# Design review: a minibinder against a Miscanthus BTB domain-containing protein

The target, a BTB domain-containing protein from Miscanthus or one domain of it: MRPPNQHLHLGHLLANQVGTEVEFEVGGDLFSAHKCILASQSTAEFFGQAGKGSCADRRHGAEVFKALLHFIYTDALLEVHEEDKIVMAQGLLVMADRYAMERLKLICADMLCSYINDARTAITTLDLADKHGCRRLREACKKFLTDNFARVGP

The starting 67-residue minibinder: SDREALRAAFASFLDALASVPENISERTMKDLHAIFEEIERLEERLRRHRHHHHHHHHHHHHRRRRR

Computed backbone of the complex, before any changes:
């Protein structure tokens, strides 16, 4: 058992690129990481999947992967531009589900519940929630869509 | 007006449907279809309330022959 934490800040390891052992190419960007940290925070299949850009397009894939690494190292989410918040949370939800990161998945689902603000977003998020088993998020999307019309009824 | 608000919301919903990926799940498609039908039902109810006054003019459909 290691002693009480001295201020080992895992974010510094990621930022400084010291001792990295694996590289990922995602959306044309290169990311370096430490095997022991990835292995301690996610399932073993994580290493075989990096670099695919599977979250809609290459540019968003790289930004989502950067945020995923940040969360793995620091347990915190990167700040993103307001216009990108929904796409980033959706991408992180997909990656969190793929790599069995349940806590991150729930965080992303909760964020999306609060972010939904139009029909287009609600529909795409509804489908994601169904495909990735986020029951609470799915119900929130359905409620948003029905509430927009219930205000007009008799 | 309530009808104007409903038509705006319906137009927004239809526009969003046009951008739905072709690979959406069957469950999602069922949910969207149910929502679409509810909107149509509400619009029809509001349209009938609005046009109720026109009922006094004239009719030339099959129904006018029933006794």
């Amino acid at each position: 058992m290691r002693p009480p934490n001295q201020h080992l800040h895992l974010g510094h390891l990621l930022a400084n690129q010291v001792g990295t052992e694996v590289e990922f190419e995602v959306g044309g960007d290169l990311f370096s990481a430490h095997k022991c940290i990835l292995a301690s925070q996610s399932t073993a299949e994580f290493f075989g999947q990096a670099g695919k850009g599977s979250c809609a397009d290459r540019r968003h894939g790289a930004e989502v992967f950067k945020a995923l690494l940040h969360f793995i190292y620091t347990d915190a989410l990167l700040e993103v531009h307001e216009e990108d918040k929904i796409v980033m949370a959706q991408g992180l939800l997909v990656m969190a589900d793929r790599y069995a990161m349940e806590r991150l998945k729930l965080i992303c689902a909760d964020m999306l519940c609060s972010y939904i603000n139009d029909a287009r977003t609600a529909i795409t998020t509804l489908d994601l929630a169904d495909k990735h088993g986020c029951r609470r998020l799915r119900e929130a999307c359905k409620k948003f869509l029905t509430d927009n019309f219930a205000r007009v009824g008799p | 007006s309530d009808r104007e608000a409903l038509r705006a919301a319906f137009a927004s919903f239809l526009d969003a449907l046009a951008s739905v990926p072709e690979n959406i799940s069957e469950r999602t498609m069922k949910d969207l279809h149910a929502i679409f039908e509810e909107i149509e039902r509400l619009e029809e109810r509001l349209r009938r309330h609005r046009h109720h006054h026109h009922h006094h003019h004239h009719h030339h459909h099959h129904r006018r022959r029933r006794r």

The site ran from target A119 to P154, so residues numbered in that range belong to the target and all lower numbers to the binder. The binder's two helices lay against hydrophobic I123, L126, L145 and F149. Its connecting loop met a charged patch formed by D127, D130 and K131, while the opposite ends of the helices reached the target's tail, R151 to P154. All structures and effects described here were computed, and none was measured experimentally.

## The loop and the helical face

Round 1 combined D15N and S25I. D15 in helix 1 had formed a salt bridge with target R120, while S25 in the loop had hydrogen-bonded to D127 and D130 and rested against K131. Bearing both substitutions, the binder was predicted to bind less strongly, and the start remained the working design. The variant could not be placed reliably. Losing a charge and a hydroxyl beside charged partners probably hurt, though the two effects could not be separated.

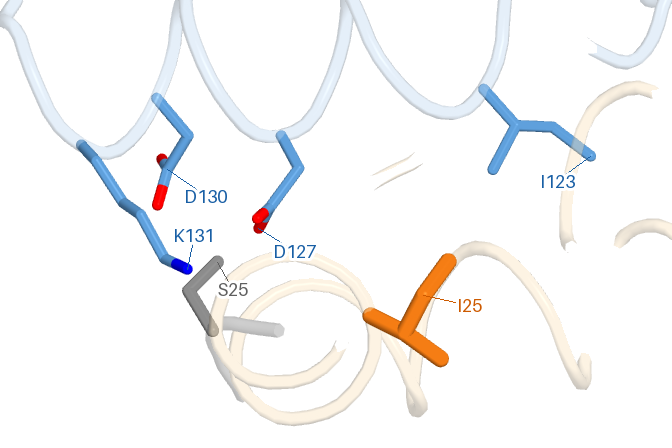
S25I overlaid on the earlier pose, with the old side chain in gray, the new in orange, and target I123, D127, D130 and K131 in blue. Here and below, any dashes link polar atoms that lie close in one sampled model; the text counts only contacts that most of the models share.

Round 2 made D2F at the start of helix 1, where the aspartate had touched target V152. Predicted binding was worse than that of the working design. The ring reached G153 and P154 as well as V152, so the contacts did not explain the loss.

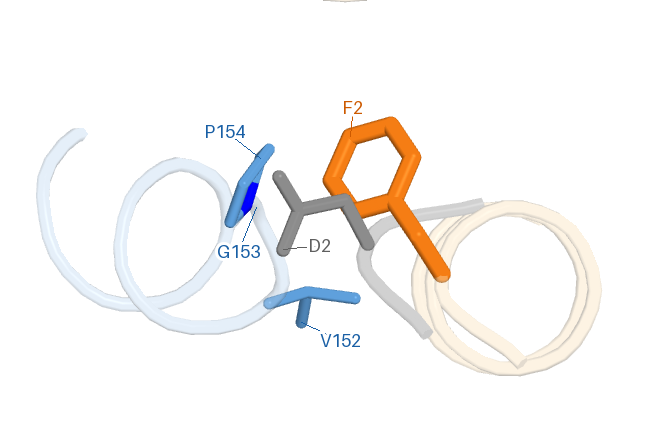
D2F beside target V152, G153 and P154.

Round 3 paired S12F with I35E. S12 had only grazed target A119, whereas I35 in helix 2 had packed against L145. Once both were introduced, the modelled interaction weakened sharply, and no dependable pose emerged. Burying a carboxylate against leucine was a likely cost, although the bulky F12 may have contributed.

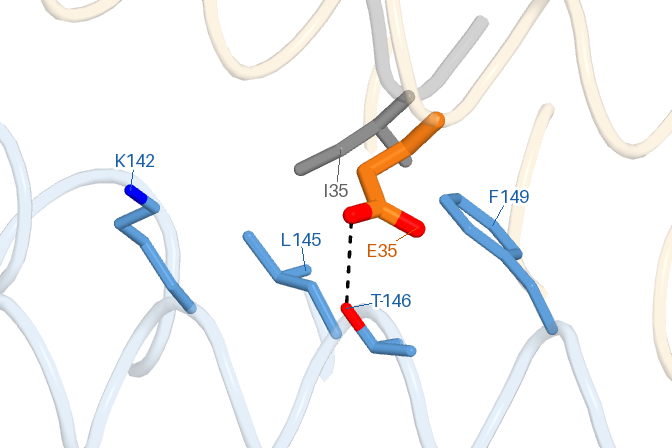
I35E with target K142, L145, T146 and F149.

Round 4 changed the same contact with target L145 through I35L alone. With leucine installed, the design was predicted to be an inferior binder. Its placement was again uncertain. Because leucine preserves size and hydrophobicity, the position appeared to favor isoleucine's particular branched shape.

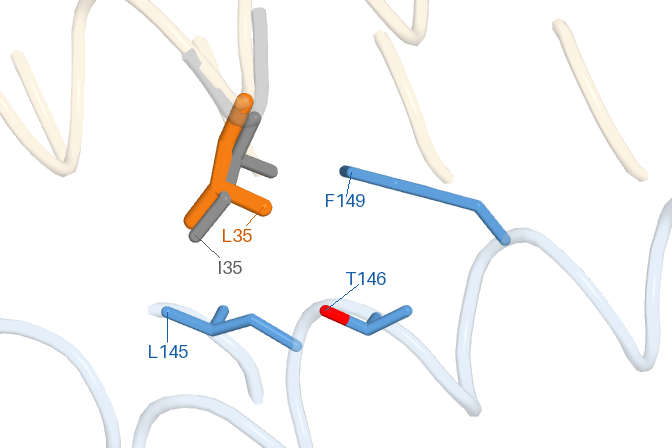
I35L with target L145, T146 and F149.

Round 5 introduced I24W in the loop and T28F in helix 2. Both original residues had touched target D127, and T28 had also hydrogen-bonded to it and contacted L126. The pair was computed to be roughly binding-neutral and was not kept. W24 found no stable partner, F28 lay across L126, D127 and D130, and binder V20 met I123, T124 and D127. This packing may have offset the loss of the S25 hydrogen bonds and the salt bridge from R27 to D130.

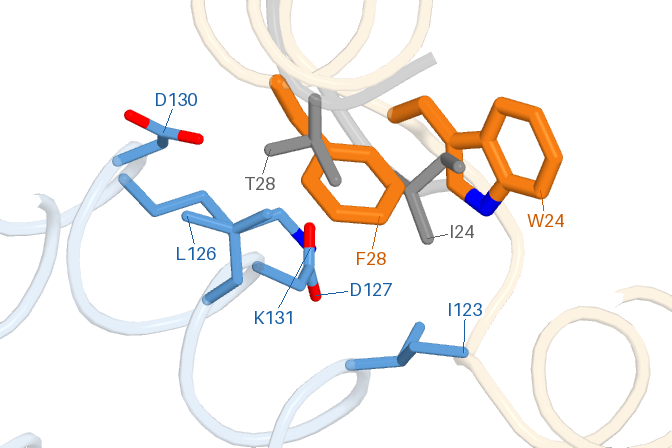
T28F and I24W with target I123, L126, D127, D130 and K131.

## The target's tail and neighboring helices

Round 6 made L42N in helix 2, where leucine had leaned on target F149. Bearing this substitution, the binder was predicted to bind far more strongly, and it became the working design. N42 hydrogen-bonded to the backbone of A150. Binder E38 gained contact with A150 and a salt bridge to R151, and S12 met F149, while L6 eased off F149 and F13 left I123. An amide probably suited the exposed backbone near the tail better than a hydrocarbon could.

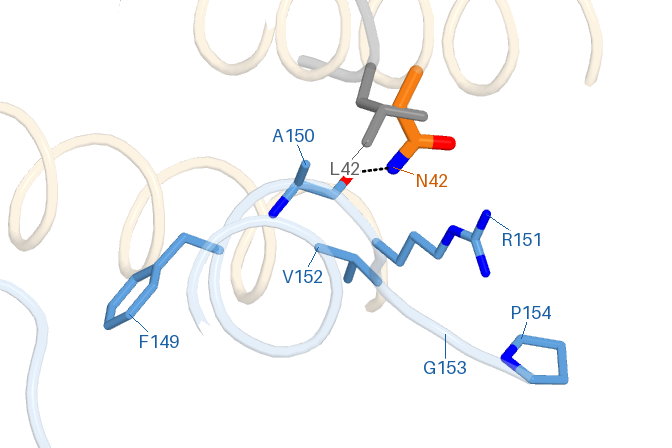
L42N beside target residues F149 through P154.

Round 7 combined A16L and H49R. A16 in helix 1 had sat against target A119 and R120, while H49 in helix 2 had no lasting contact. Predicted binding was far worse than that of the working design. L16 extended to I123 and F149, and R49 remained unengaged. Binder A9 lost F149, F13 lost L145, and target D130 exchanged its hydrogen bond with S25 for one with T28 while coming close to the like-charged D31. The larger leucine may have wedged the binder out of register, but it was not tested alone.

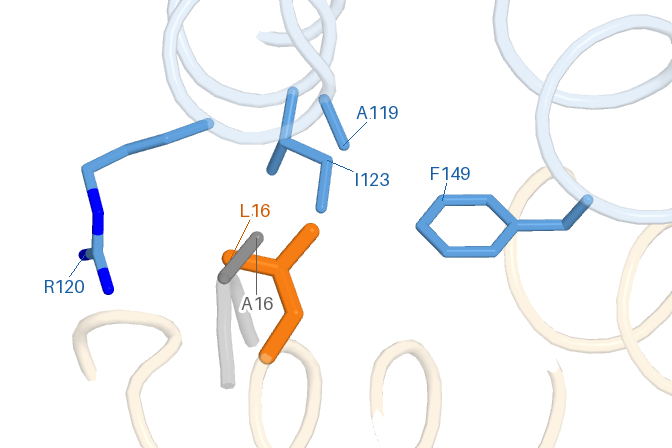
A16L among target A119, R120, I123 and F149.

Round 8 paired L6A with E43N. L6 in helix 1 by then only brushed target F149, A150 and V152, and E43 in helix 2 had no consistent partner. Once these were introduced, the modelled interaction strengthened, and both were carried forward with L42N. A6 settled against V152, D2 reached G153, and N42 touched A150 and hydrogen-bonded to the V152 backbone, although S12 and F13 left F149. The smaller alanine plausibly let the tail draw closer. N43 stayed off the target, but an indirect contribution could not be excluded.

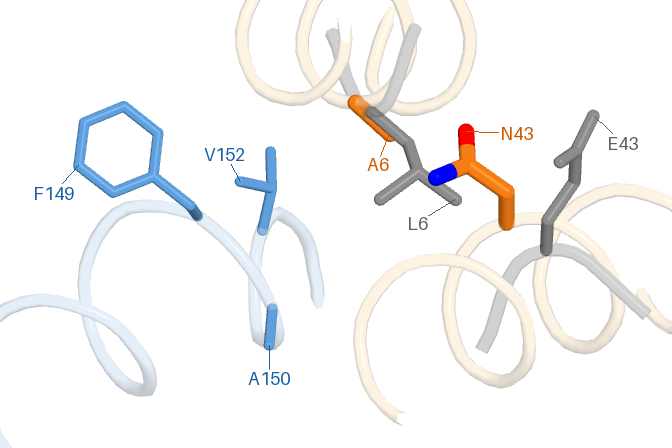
L6A and E43N with target F149, A150 and V152.

Round 9 made A9Y and I39L, one on each helix. Both original residues had contacted target F149, and I39 had also touched A150. With the pair installed, the design was expected to be a poorer binder. Y9 hydrogen-bonded to the L145 backbone and lay against L145 and N148, while L39 merely skimmed the surface. D2 and A6 lost their hold on the tail, suggesting that the new bond did not repay the disturbed fit around F149 and beyond.

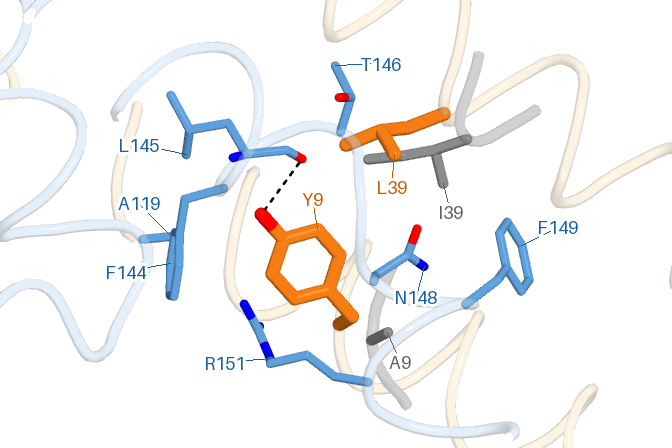
A9Y and I39L with nearby target residues, including L145, T146, N148 and F149.

## Along helix 2

Round 10 combined R27K and R45P. R27 had formed a salt bridge with target D130 while lying against R138, and R45 had hydrogen-bonded to the P154 backbone. Together the mutations were a large predicted loss for binding. K27 remained near the like-charged R138 without the salt bridge, and P45 made no stable contact. Hydrogen bonds from S25 to D130 and N42 to V152 disappeared, though T28 gained bonds to D130. The lost charge pairing, proline's disruption of the helix, or both could have been responsible.

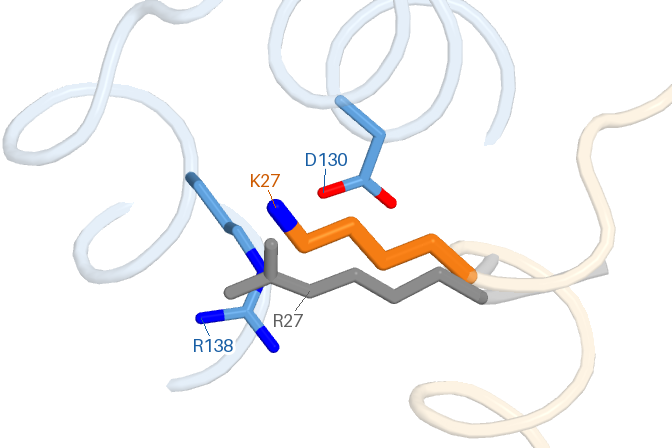
R27K beside target D130 and R138.

Round 11 reversed a charge with E38R. The glutamate had touched target A150 and formed a salt bridge with R151. Bearing arginine, the binder was predicted to bind less strongly. R38 contacted T146 and A150 but could not pair with R151, and N42 lost its backbone hydrogen bond. An acid here probably helped hold the tail in position.

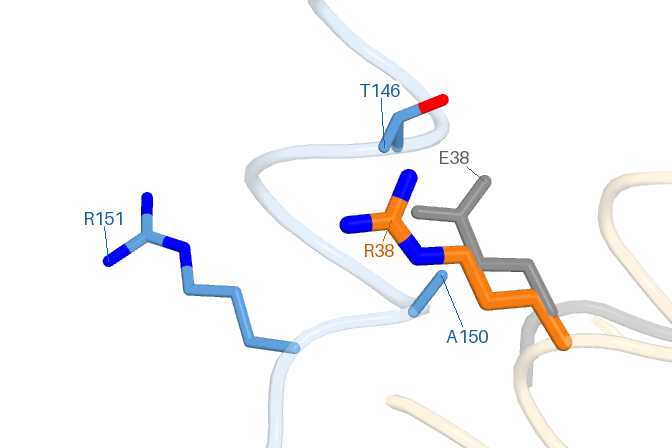
E38R with target T146, A150 and R151.

Round 12 made N42V, replacing the amide that had touched target A150 and bonded to the V152 backbone. Computed binding was worse than that of the working design. Valine rested on V152, but its side chain could not hydrogen-bond. The links from E38 to R151 and R45 to P154 also vanished, suggesting that N42 supported a wider polar network.

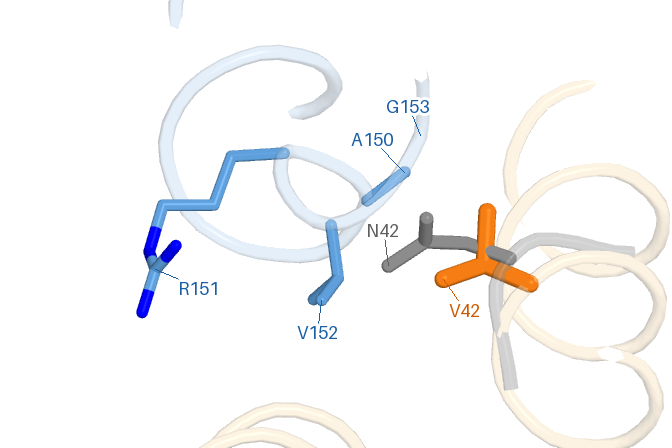
N42V beside target A150, R151, V152 and G153.

Round 13 introduced I24Y and T28K. I24 had lain against target D127, and T28 had contacted L126 and hydrogen-bonded to D127. Once both were in place, the predicted interaction weakened greatly. No trustworthy pose was available to show why. Since aromatics at both positions had been tolerated in round 5, bulk alone seemed a less likely cause than lysine's charge beside L126, though neither mutation was isolated.

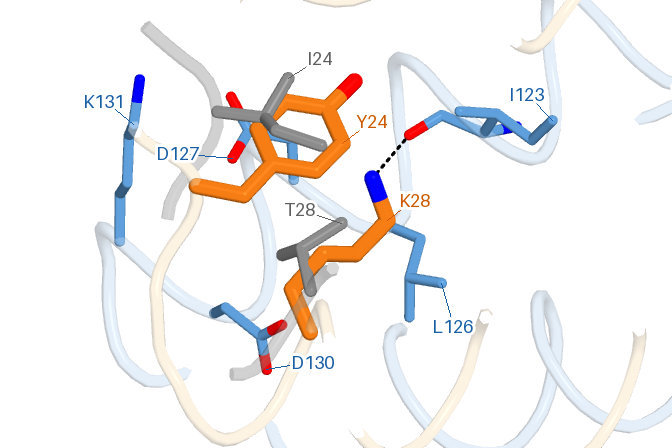
T28K and I24Y with target I123, L126, D127, D130 and K131.

Round 14 made N42I, again replacing the partner of target A150 and the V152 backbone. With isoleucine installed, the design was predicted to be a far inferior binder. I42 touched A150, R151 and V152, but E38 lost its salt bridge and D2 left the tail. As with leucine and valine, hydrophobic contact apparently could not replace the amide's hydrogen bond.

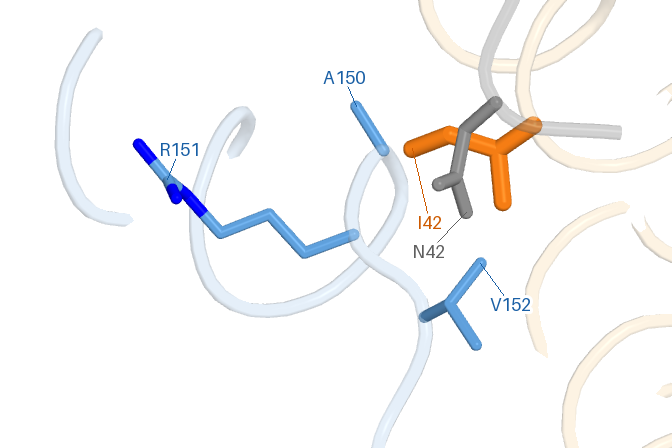
N42I beside target A150, R151 and V152.

Round 15 tried N42D, exchanging the amide bonded to target V152 for an acid of similar shape. The mutation was a large predicted loss for binding. D42 made only glancing contact with A150, R151 and V152, and R45 lost its bond to P154. Aspartate's side chain cannot donate a hydrogen bond, so asparagine probably served as a donor to a backbone carbonyl.

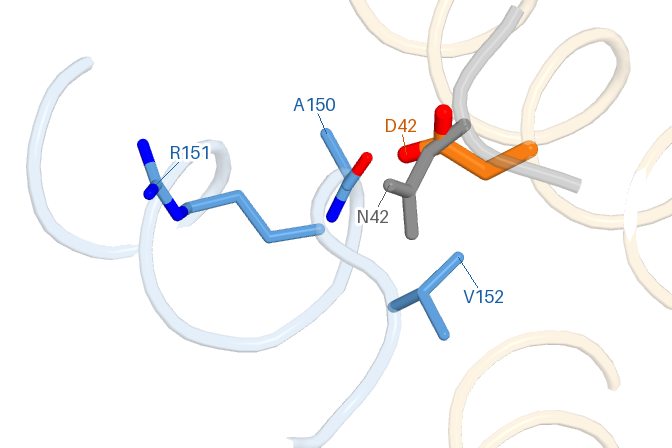
N42D beside target A150, R151 and V152.

## The loop edge and the contacts around F149 and V152

Round 16 made N23D in the loop, where the binder's backbone had hydrogen-bonded to target K131. Predicted binding was about on par with that of the working design, which was retained. D23 kept that bond and added a salt bridge with K131, but it also sat near D127. Attraction and repulsion may have cancelled.

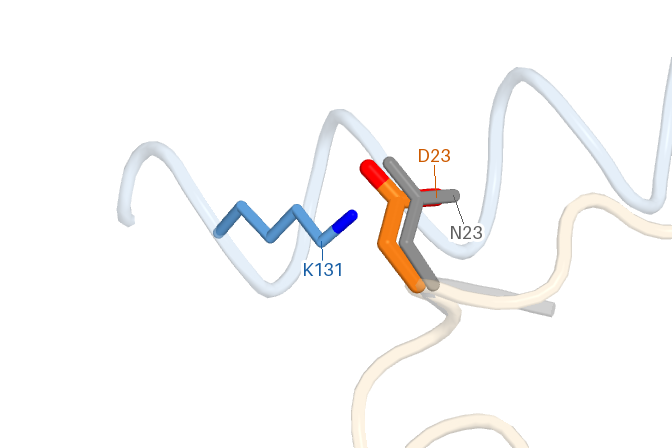
N23D beside target K131.

Round 17 made A6E, where alanine had nestled against target V152. Once glutamate was introduced, the modelled interaction weakened. E6 still touched V152 and F13 regained F149, but D2 and R45 lost their contacts at the tail's tip. Like the original leucine, the longer side chain may have left the tail too little room.

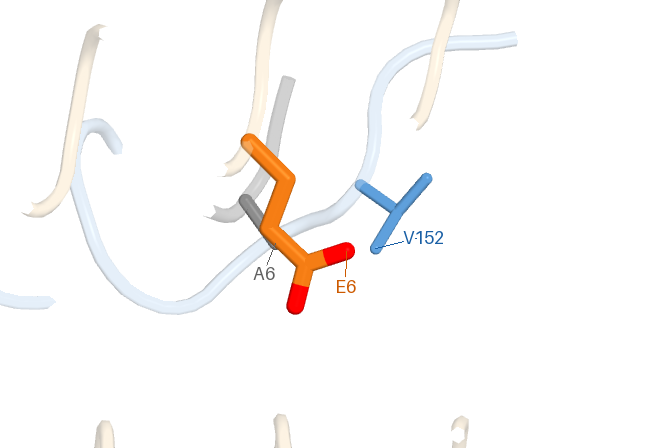
A6E beside target V152.

Round 18 made I39P within helix 2, where isoleucine had packed against target F149 and A150. The mutation was a predicted loss for binding. P39 had no persistent contact and the pose shifted: binder R3 bonded to the backbone of G153 and P154, F10 met R151, and S25 lost its bond to D130. Proline probably both removed useful packing and distorted the helix.

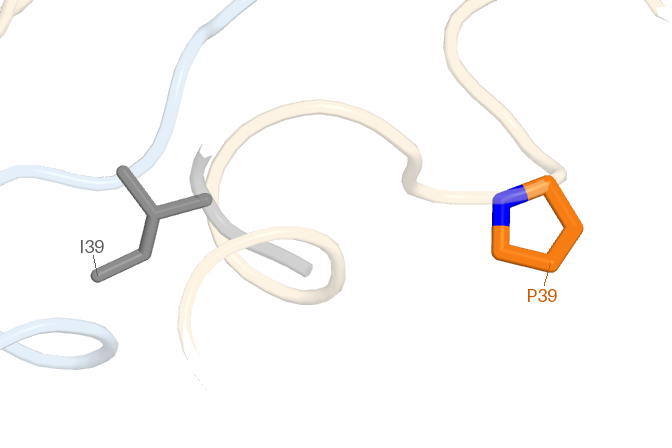
I39P, with the earlier binder overlaid on the new pose and no target residue near enough to draw.

## The interface as a whole

The best design carried L6A, L42N and E43N. It had a confidently modelled interface and was predicted to bind far better than the start.

Its sequence: SDREAARAAFASFLDALASVPENISERTMKDLHAIFEEIERNNERLRRHRHHHHHHHHHHHHRRRRR

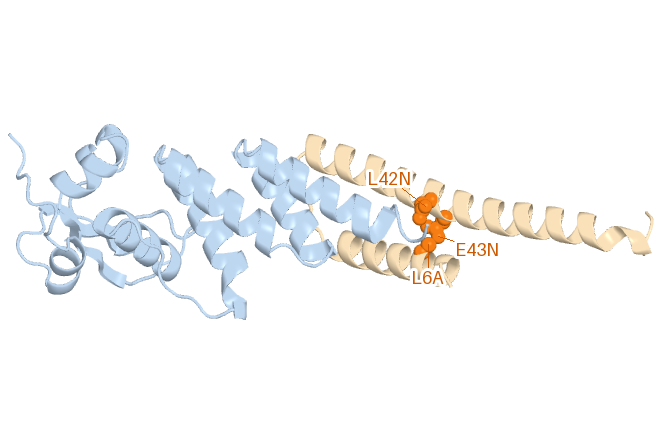
The final complex, with the target in pale blue, the binder in pale orange and the side chains changed by L6A, L42N and E43N as orange spheres.

At the target's tail, the predictions most clearly favored asparagine at binder position 42, probably as a backbone hydrogen-bond donor, over hydrophobic or acidic residues. They also preferred glutamate at 38 opposite R151, a small residue at 6 and aspartate over phenylalanine at 2, with R45 reaching P154.

On the hydrophobic face, they favored isoleucine at 35 against L145. Paired mutations suggested, less firmly, keeping alanine at 9 and 16 and isoleucine over leucine at 39. F13 and L32 supplied further packing and D31 paired with K142, but these were never varied. At the charged patch, S25, R27 and T28 carried the polar contacts to D127 and D130, although aromatics at 24 and 28 together were tolerated.

The predictions argued against proline in helix 2, new charges beside the hydrophobic face and added bulk on the contact side of helix 1, even where a larger side chain touched more of the target.